# Editing an antibody against a bacterial toxin 50 domain

The starting design is an antibody Fv that lays its heavy-chain loops across a bacterial toxin 50 domain-containing protein. All structures and binding verdicts here are computed, and none has been tested experimentally.

Target: MDRKGGETVVGHALQKHAGRNPDIWGKVKGGPDQINQMALKHLQEILDAPGEFHRVKNPRGIEFLEKKLSDGRGVRLNLDGTFKGFIDQ

Starting design: VH: QVQLQESGGGLVNLGGSMTLSCVASGFWFMYSPMSWVRQTPEKTLELVAAIDPYNDDTYYPDTLKGRVTISRDNAKKTLYLQMSSLNFEDTALYYCARLKLAEESLSYWGQGTTVTVSS VL: DIELTQSPPSLPVSLGDQVSISCRSSQSLLNSDGDNLLHWYLQKPGQSPKLVIYKASNRASGVPDRFSGSGSGTDFTLKISRVAAEDLGLYFCSQSLQYPFTFGSGTKLEIK

This is the structural model for those sequences.
Amino acid sequence: MDRKGGETVVGHALQKHAGRNPDIWGKVKGGPDQINQMALKHLQEILDAPGEFHRVKNPRGIEFLEKKLSDGRGVRLNLDGTFKGFIDQ
Amino acid sequence: QVQLQESGGGLVNLGGSMTLSCVASGFWFMYSPMSWVRQTPEKTLELVAAIDPYNDDTYYPDTLKGRVTISRDNAKKTLYLQMSSLNFEDTALYYCARLKLAEESLSYWGQGTTVTVSS
Amino acid sequence: DIELTQSPPSLPVSLGDQVSISCRSSQSLLNSDGDNLLHWYLQKPGQSPKLVIYKASNRASGVPDRFSGSGSGTDFTLKISRVAAEDLGLYFCSQSLQYPFTFGSGTKLEIK
């Protein structure tokens, strides 16, 4: 990921999800570096938390790995482990 | 469970070069900030290098800049440390460590690999 | 670089003693969230360092409640209320406020 003065992919994803669901993600504040750090923290917490990733398929047949926590935070990864997005359903 | 296994240490001549490796398992390596920390014979702990997972930004102490390089291979889940122009002060036990962002601390350490610089 | 001054360098003790270890930082370790980014590690003989206290006062998982940390800004203390045999070894404070992360010089907790 490149963050030469801008948001990372994970940082951008957090900003979108926290804008819609601040009760789940908290409010994001600060510049791109602060948002990127908050996003990495959320990602690492979800990845480290107890529970398993589950292989899921979207309506178009594309497969992902998903993990959801009881606090409403979750993550979707591509099958190669790369970050796809946050989930908060 | 998190496991970190360092290797590549040993005896090296003054002025020489070497590369240390750290194989990781039990966590998503691609998205983990990682560091090399060394412990001198006097038991002093020193950060040698760190790498950010997002953009592979690297951090080095000023005293080591120019002669150490941290890198990672996400496919092999392996962290590397390349050192050159080795001197006697580089003799140490080298640890690979993972930063846990909830604690904002180096919470997982490997067993270390020993580097001994001799003339 | 942030310097950490740790004292004392050696603590000879009897089991059951109460002990304190001091760590002083060359600058404040408070971050913008109000957390003190000062941590304590124990290295038992032949082992790698293990986290005992993070963010000045929080016990790491599995650490008994006889360990406590206190302090803010530049002055921090690790306290062990009743030293047990498994507590012996080398203690380090460390800061993660900014790179490079730095460590205190160590305090060896050992039997008299």

Binder residues are marked HC (heavy chain) or LC (light chain) and numbered sequentially along each chain. CDR-H1 sets HC W28 and Y31 against a largely hydrophobic patch including target L43, L47, F53, L77 and F83. CDR-H2 reaches target R3, T8 and L40, while CDR-H3 follows the helix from target L40 to D48. LC K55 lies near the like-charged target K41.

## 1. HC R98→T

What does threonine do at the base of CDR-H3?

Computed binding goes down. Arginine lay against target Q44 and formed a salt bridge with D48. Threonine, short and neutral, holds neither, which probably explains the drop. The starting design stays.

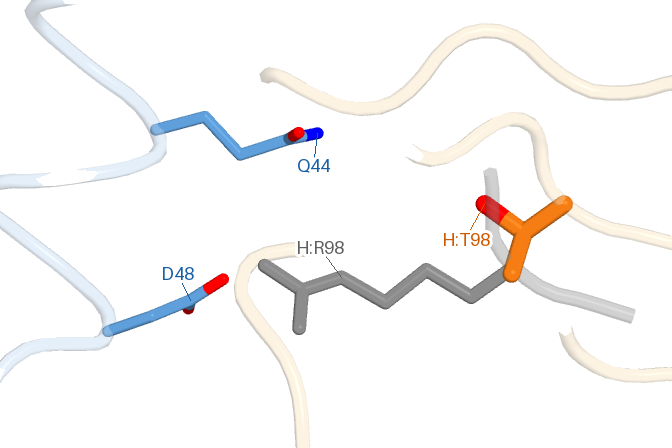
HC R98→T near target Q44 and D48, with the old side chain gray, the new orange and target residues blue. Each close-up shows one of several predicted models, with close polar atoms joined by dashes; the text goes by what most predictions agree on, which may be fewer bonds.

## 2. HC Y31→W

How does a larger aromatic fare in CDR-H1?

The mutant outperforms the start in silico and becomes the best design so far. Tryptophan keeps target L43, T82 and F83, gives up M1 and gains V10 and L47. Its hydrogen bond goes to the target backbone at G81 instead of F83. The broader ring seems to fill this hydrophobic patch more completely.

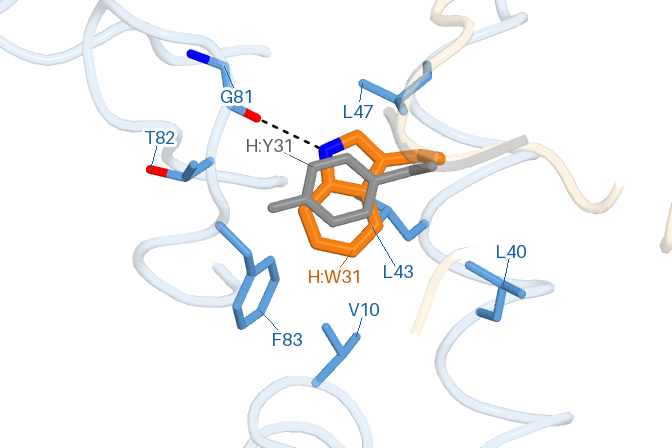
HC Y31→W among target V10, L43, L47, G81 and F83.

## 3. HC Y54→H/K100→T/A102→S/E104→D

What follows from editing CDR-H2 and CDR-H3 together?

This mutant is predicted to bind better, and all four edits carry forward. Histidine retains target T8 and L40 and adds the polar N36. HC S102 meets target E45 as alanine did, while HC 100 and 104 remain peripheral. The added contact may help, but no edit can be credited alone.

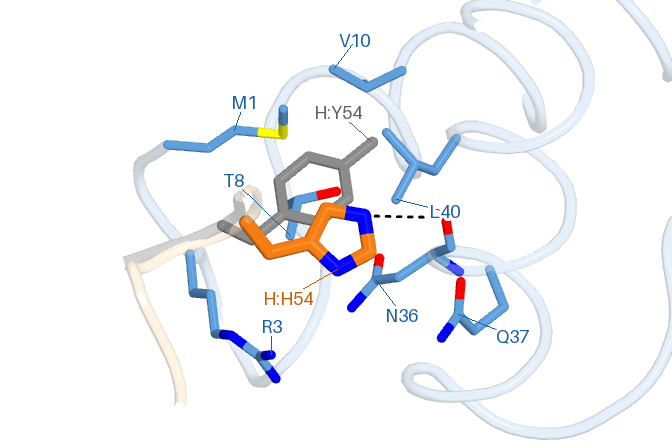
HC Y54→H beside target T8, N36 and L40.

## 4. HC L99→M

Does methionine make a difference in CDR-H3?

Computed binding holds steady, so leucine stays. Both residues hydrogen-bond to target Q44 through their backbone, which likely makes the swap harmless. HC P33 loses target L40 without evident cost.

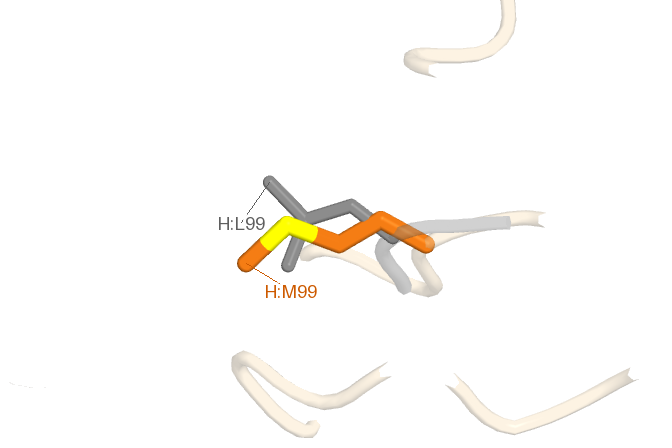
HC L99→M, with no target residue close enough to draw.

## 5. HC W28→V/W31→Q/N55→W/S102→R

How does the design respond to edits in all three heavy-chain loops?

It is far less likely to bind, by the model, and is set aside. The mutant cannot be placed reliably, so its contacts are unknown. HC W28 had covered target L47, F53 and L77, next to HC W31. Removing both rings plausibly strips the hydrophobic core, though the other edits may contribute.

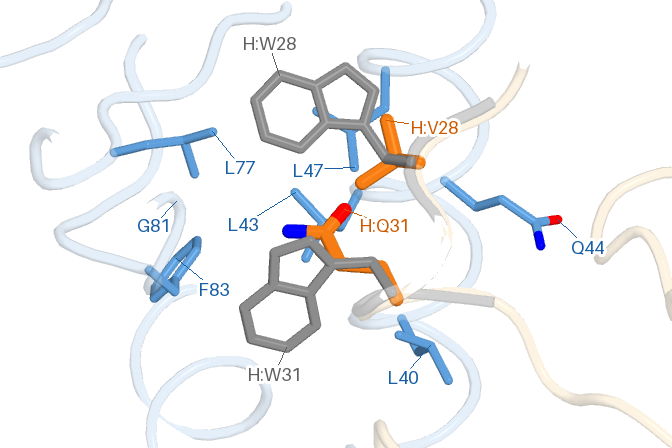
HC W31→Q/W28→V laid onto the earlier design's pose, near target L43, L47, L77 and F83.

## 6. HC P33→K/N55→S/T100→S/L101→I

What comes of adding a lysine alongside three conservative swaps?

The mutant underperforms the best design so far in silico and is dropped. Lysine trades proline's contact with target L40 for a hydrogen bond to Q37. HC I101 keeps its backbone bond to target Q44 but no longer nestles against it. HC S55 loses target R3, and HC H54 disengages. The new bond apparently cannot repay these losses.

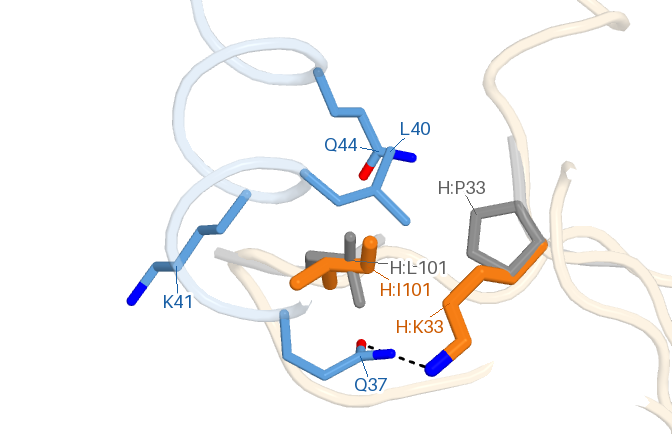
HC L101→I/P33→K around target Q37, L40, K41 and Q44.

## 7. HC S32→P/H54→S, LC S32→L

How do these replacements in CDR-H1, H2 and L1 fare?

Computed binding falls sharply, and none is kept. The small HC S54 retains target L40 but loses T8 and N36. Neither chain's residue 32 gains a contact. HC P33 and P53 leave target L40, while HC W28 gains target L65 and G81, suggesting that proline may have shifted the loop.

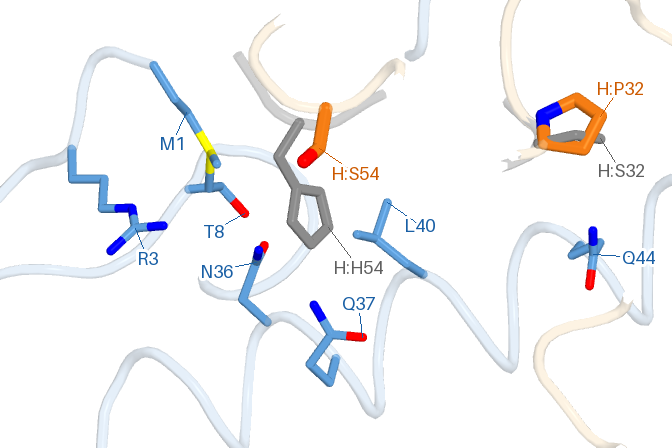
HC H54→S/S32→P near target T8, N36, L40 and Q44.

## 8. HC S32→G/P33→I/N55→D/R98→Y

What happens when these four heavy-chain positions change at once?

The mutant is predicted to bind much worse and is discarded. No dependable placement emerges. The edits remove the arginine that paired with target D48 and the proline that touched target L40. Adding glycine while removing proline could also loosen CDR-H1, but the causes cannot be separated.

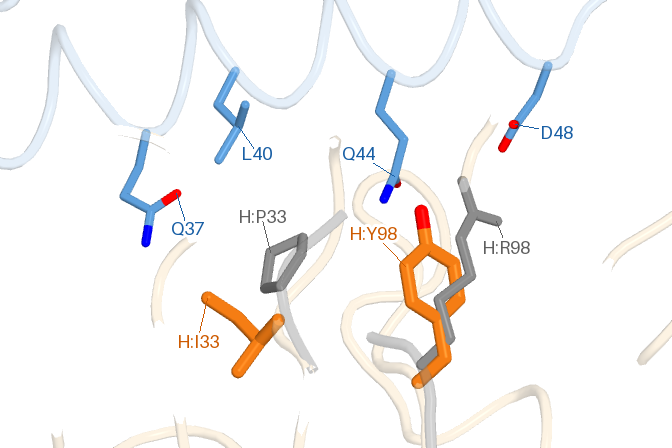
HC P33→I/R98→Y laid onto the earlier design's pose, near target L40, Q44 and D48.

## 9. HC S102→A

What does restoring alanine in CDR-H3 do?

Computed binding is essentially unchanged, and serine stays. Either small residue rests against target E45, so the hydroxyl looks dispensable and probably did not drive mutant 3's gain.

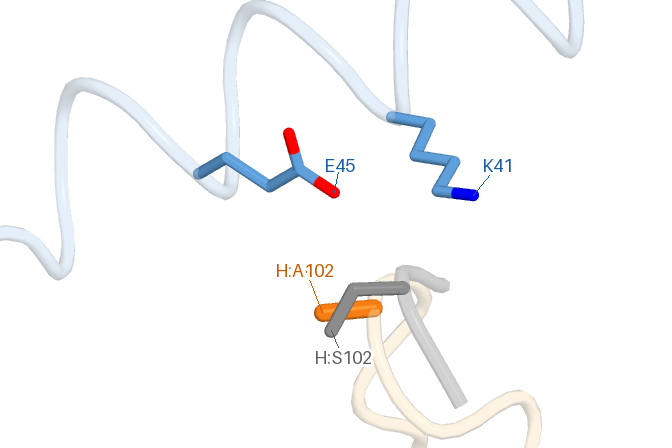
HC S102→A beside target K41 and E45.

## 10. HC R98→Y/L99→F/L101→F, LC S32→Y

How do four new aromatic rings fare?

They underperform badly in silico and are left behind. HC Y98 offers target D48 only a hydrogen bond in place of the salt bridge. The phenylalanines reproduce the leucines' contacts, and LC Y32 merely grazes the target. HC P33 and H54 lose target L40. Lost charge pairing and extra bulk may both hurt.

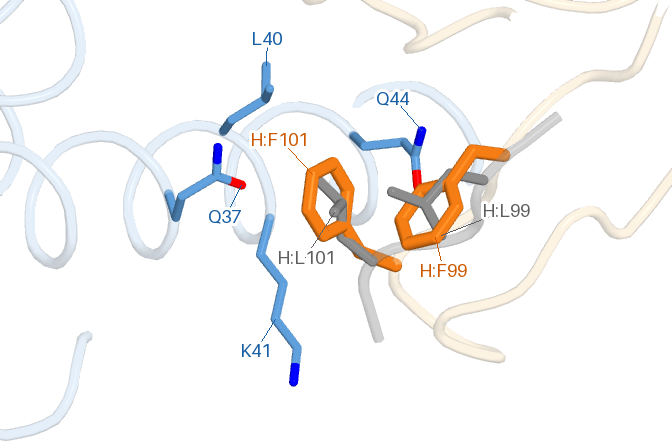
HC L101→F/L99→F near target L40, K41 and Q44.

## 11. HC L99→Y

What about a single ring in CDR-H3?

The mutant is about as likely to bind, by the model, so leucine remains. The backbone bond to target Q44 survives, although HC R98 and L101 no longer press against that residue. Position 99 appears to work through its main chain.

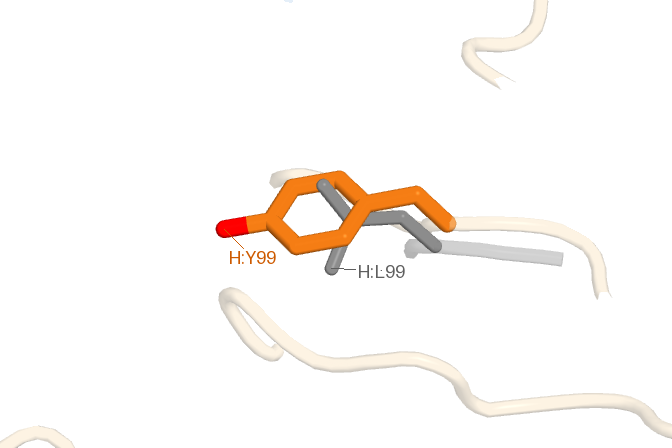
HC L99→Y, with no target residue within drawing range.

## 12. HC W31→F/S102→D, LC D33→Q

What results from shrinking a ring and moving a negative charge?

Computed binding goes down steeply, and the edits are dropped. Phenylalanine loses target V10 and, lacking tryptophan's NH, the hydrogen bond to G81. HC D102 puts negative charge beside target E45, while LC Q33 gives up a salt bridge with target K29. Each is a plausible cost.

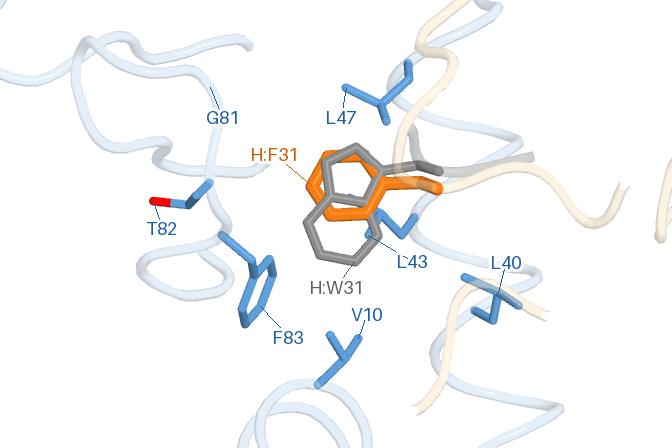
HC W31→F among target V10, L43, G81 and F83.

## 13. HC F27→L/W28→F/H54→Y

How do smaller CDR-H1 residues combine with a restored tyrosine?

The mutant is predicted to bind far worse and is not kept. HC F28 only brushes target L47, and HC L27 takes over target F53 and L77. HC Y54 holds only target L40, which HC P33 and P53 abandon. HC S32 gains a hydrogen bond to target Q44, but the LC D33 salt bridge breaks. The interface seems to rearrange without its tryptophan.

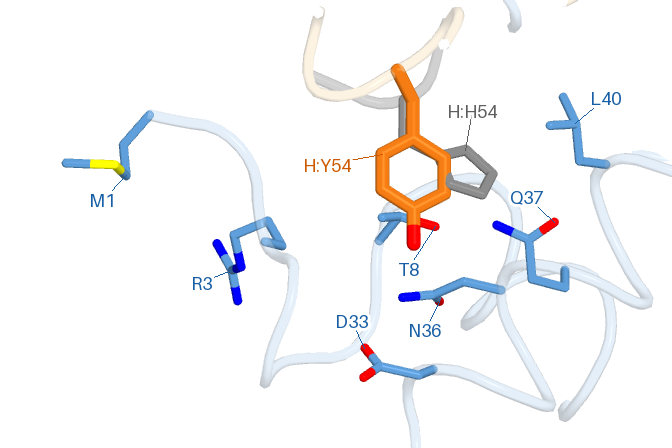
HC H54→Y near target T8, N36 and L40.

## 14. HC D52→Y, LC S32→D/K55→R

What does a CDR-H2 tyrosine do alongside two light-chain edits?

Computed binding goes up, making this the best design so far. Aspartate hardly reached target L40, whereas tyrosine rests against it, a more natural partner for leucine. LC D32 only skims target K29 and Q34, though its charge may complement the lysine. LC R55 still faces the like-charged target K41, and HC H54 loses target N36. The tyrosine is a plausible contributor but was never tried alone.

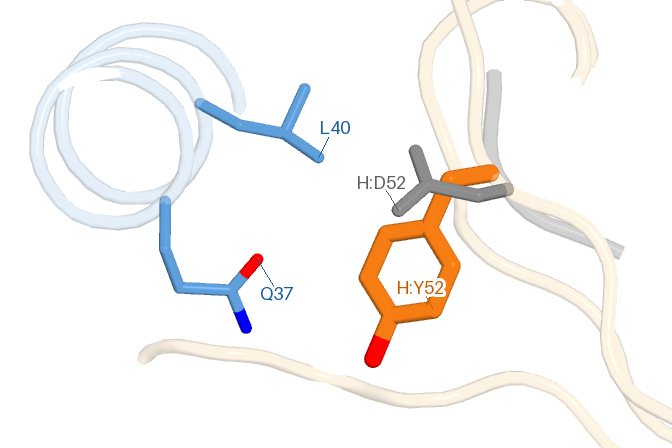
HC D52→Y beside target Q37 and L40.

## 15. HC D57→L/L101→W, LC D32→A

What follows from a larger CDR-H3 residue and two fewer acids?

The mutant underperforms by a wide margin in silico and is set aside. Tryptophan keeps leucine's contacts and adds target Q37, while the aspartates had only faint contact with target R3, K29 and Q34. Contacts alone do not explain the fall; crowding or lost long-range attraction might.

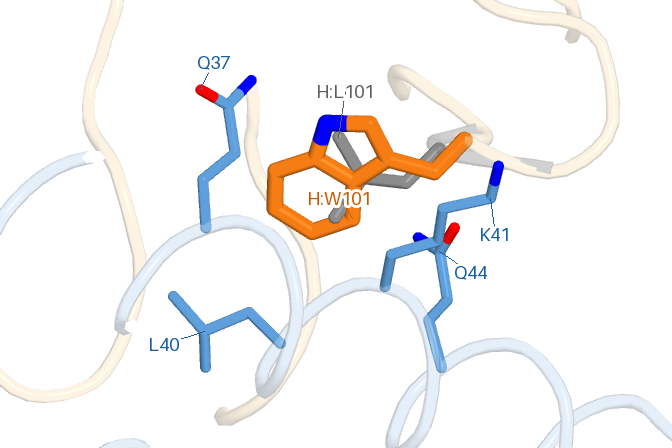
HC L101→W against target Q37, L40, K41 and Q44.

## The resulting design

Mutant 14 is the overall best, predicted with a confident interface to bind far better than the start. It carries HC Y31→W/D52→Y/Y54→H/K100→T/A102→S/E104→D and LC S32→D/K55→R.

Final design: VH: QVQLQESGGGLVNLGGSMTLSCVASGFWFMWSPMSWVRQTPEKTLELVAAIYPHNDDTYYPDTLKGRVTISRDNAKKTLYLQMSSLNFEDTALYYCARLTLSEDSLSYWGQGTTVTVSS VL: DIELTQSPPSLPVSLGDQVSISCRSSQSLLNDDGDNLLHWYLQKPGQSPKLVIYRASNRASGVPDRFSGSGSGTDFTLKISRVAAEDLGLYFCSQSLQYPFTFGSGTKLEIK

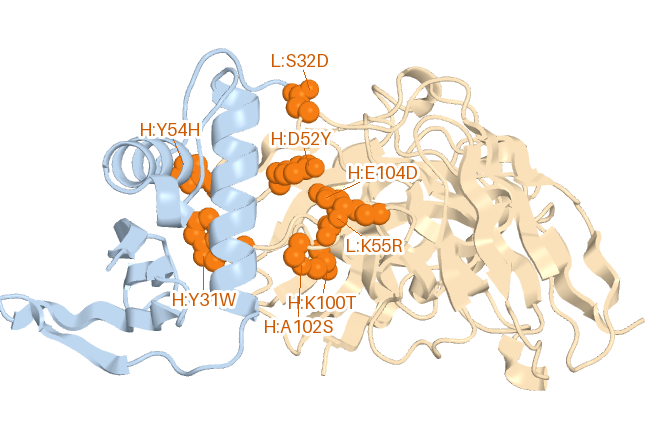
The final complex, with the target pale blue, the binder pale orange and side chains that differ from the start as orange spheres.

## What this target wants

The predictions favor tryptophan at HC 31, covering the hydrophobic patch and bonding to target G81, and arginine at HC 98, pairing with target D48. Single edits support both.

Combined edits suggest keeping HC W28 against target L47, F53 and L77, and surrounding target L40 with the nonpolar surfaces of HC P33, Y52, P53 and L101. They also favor HC H54 by target T8 and acidic LC residues near target K29. HC 99 tolerates leucine, methionine or tyrosine, and HC 102 accepts alanine or serine.

Avoid losing the HC R98 salt bridge. More tentatively, avoid shrinking either CDR-H1 tryptophan, putting an aromatic at HC 101, or placing an acid beside target E45.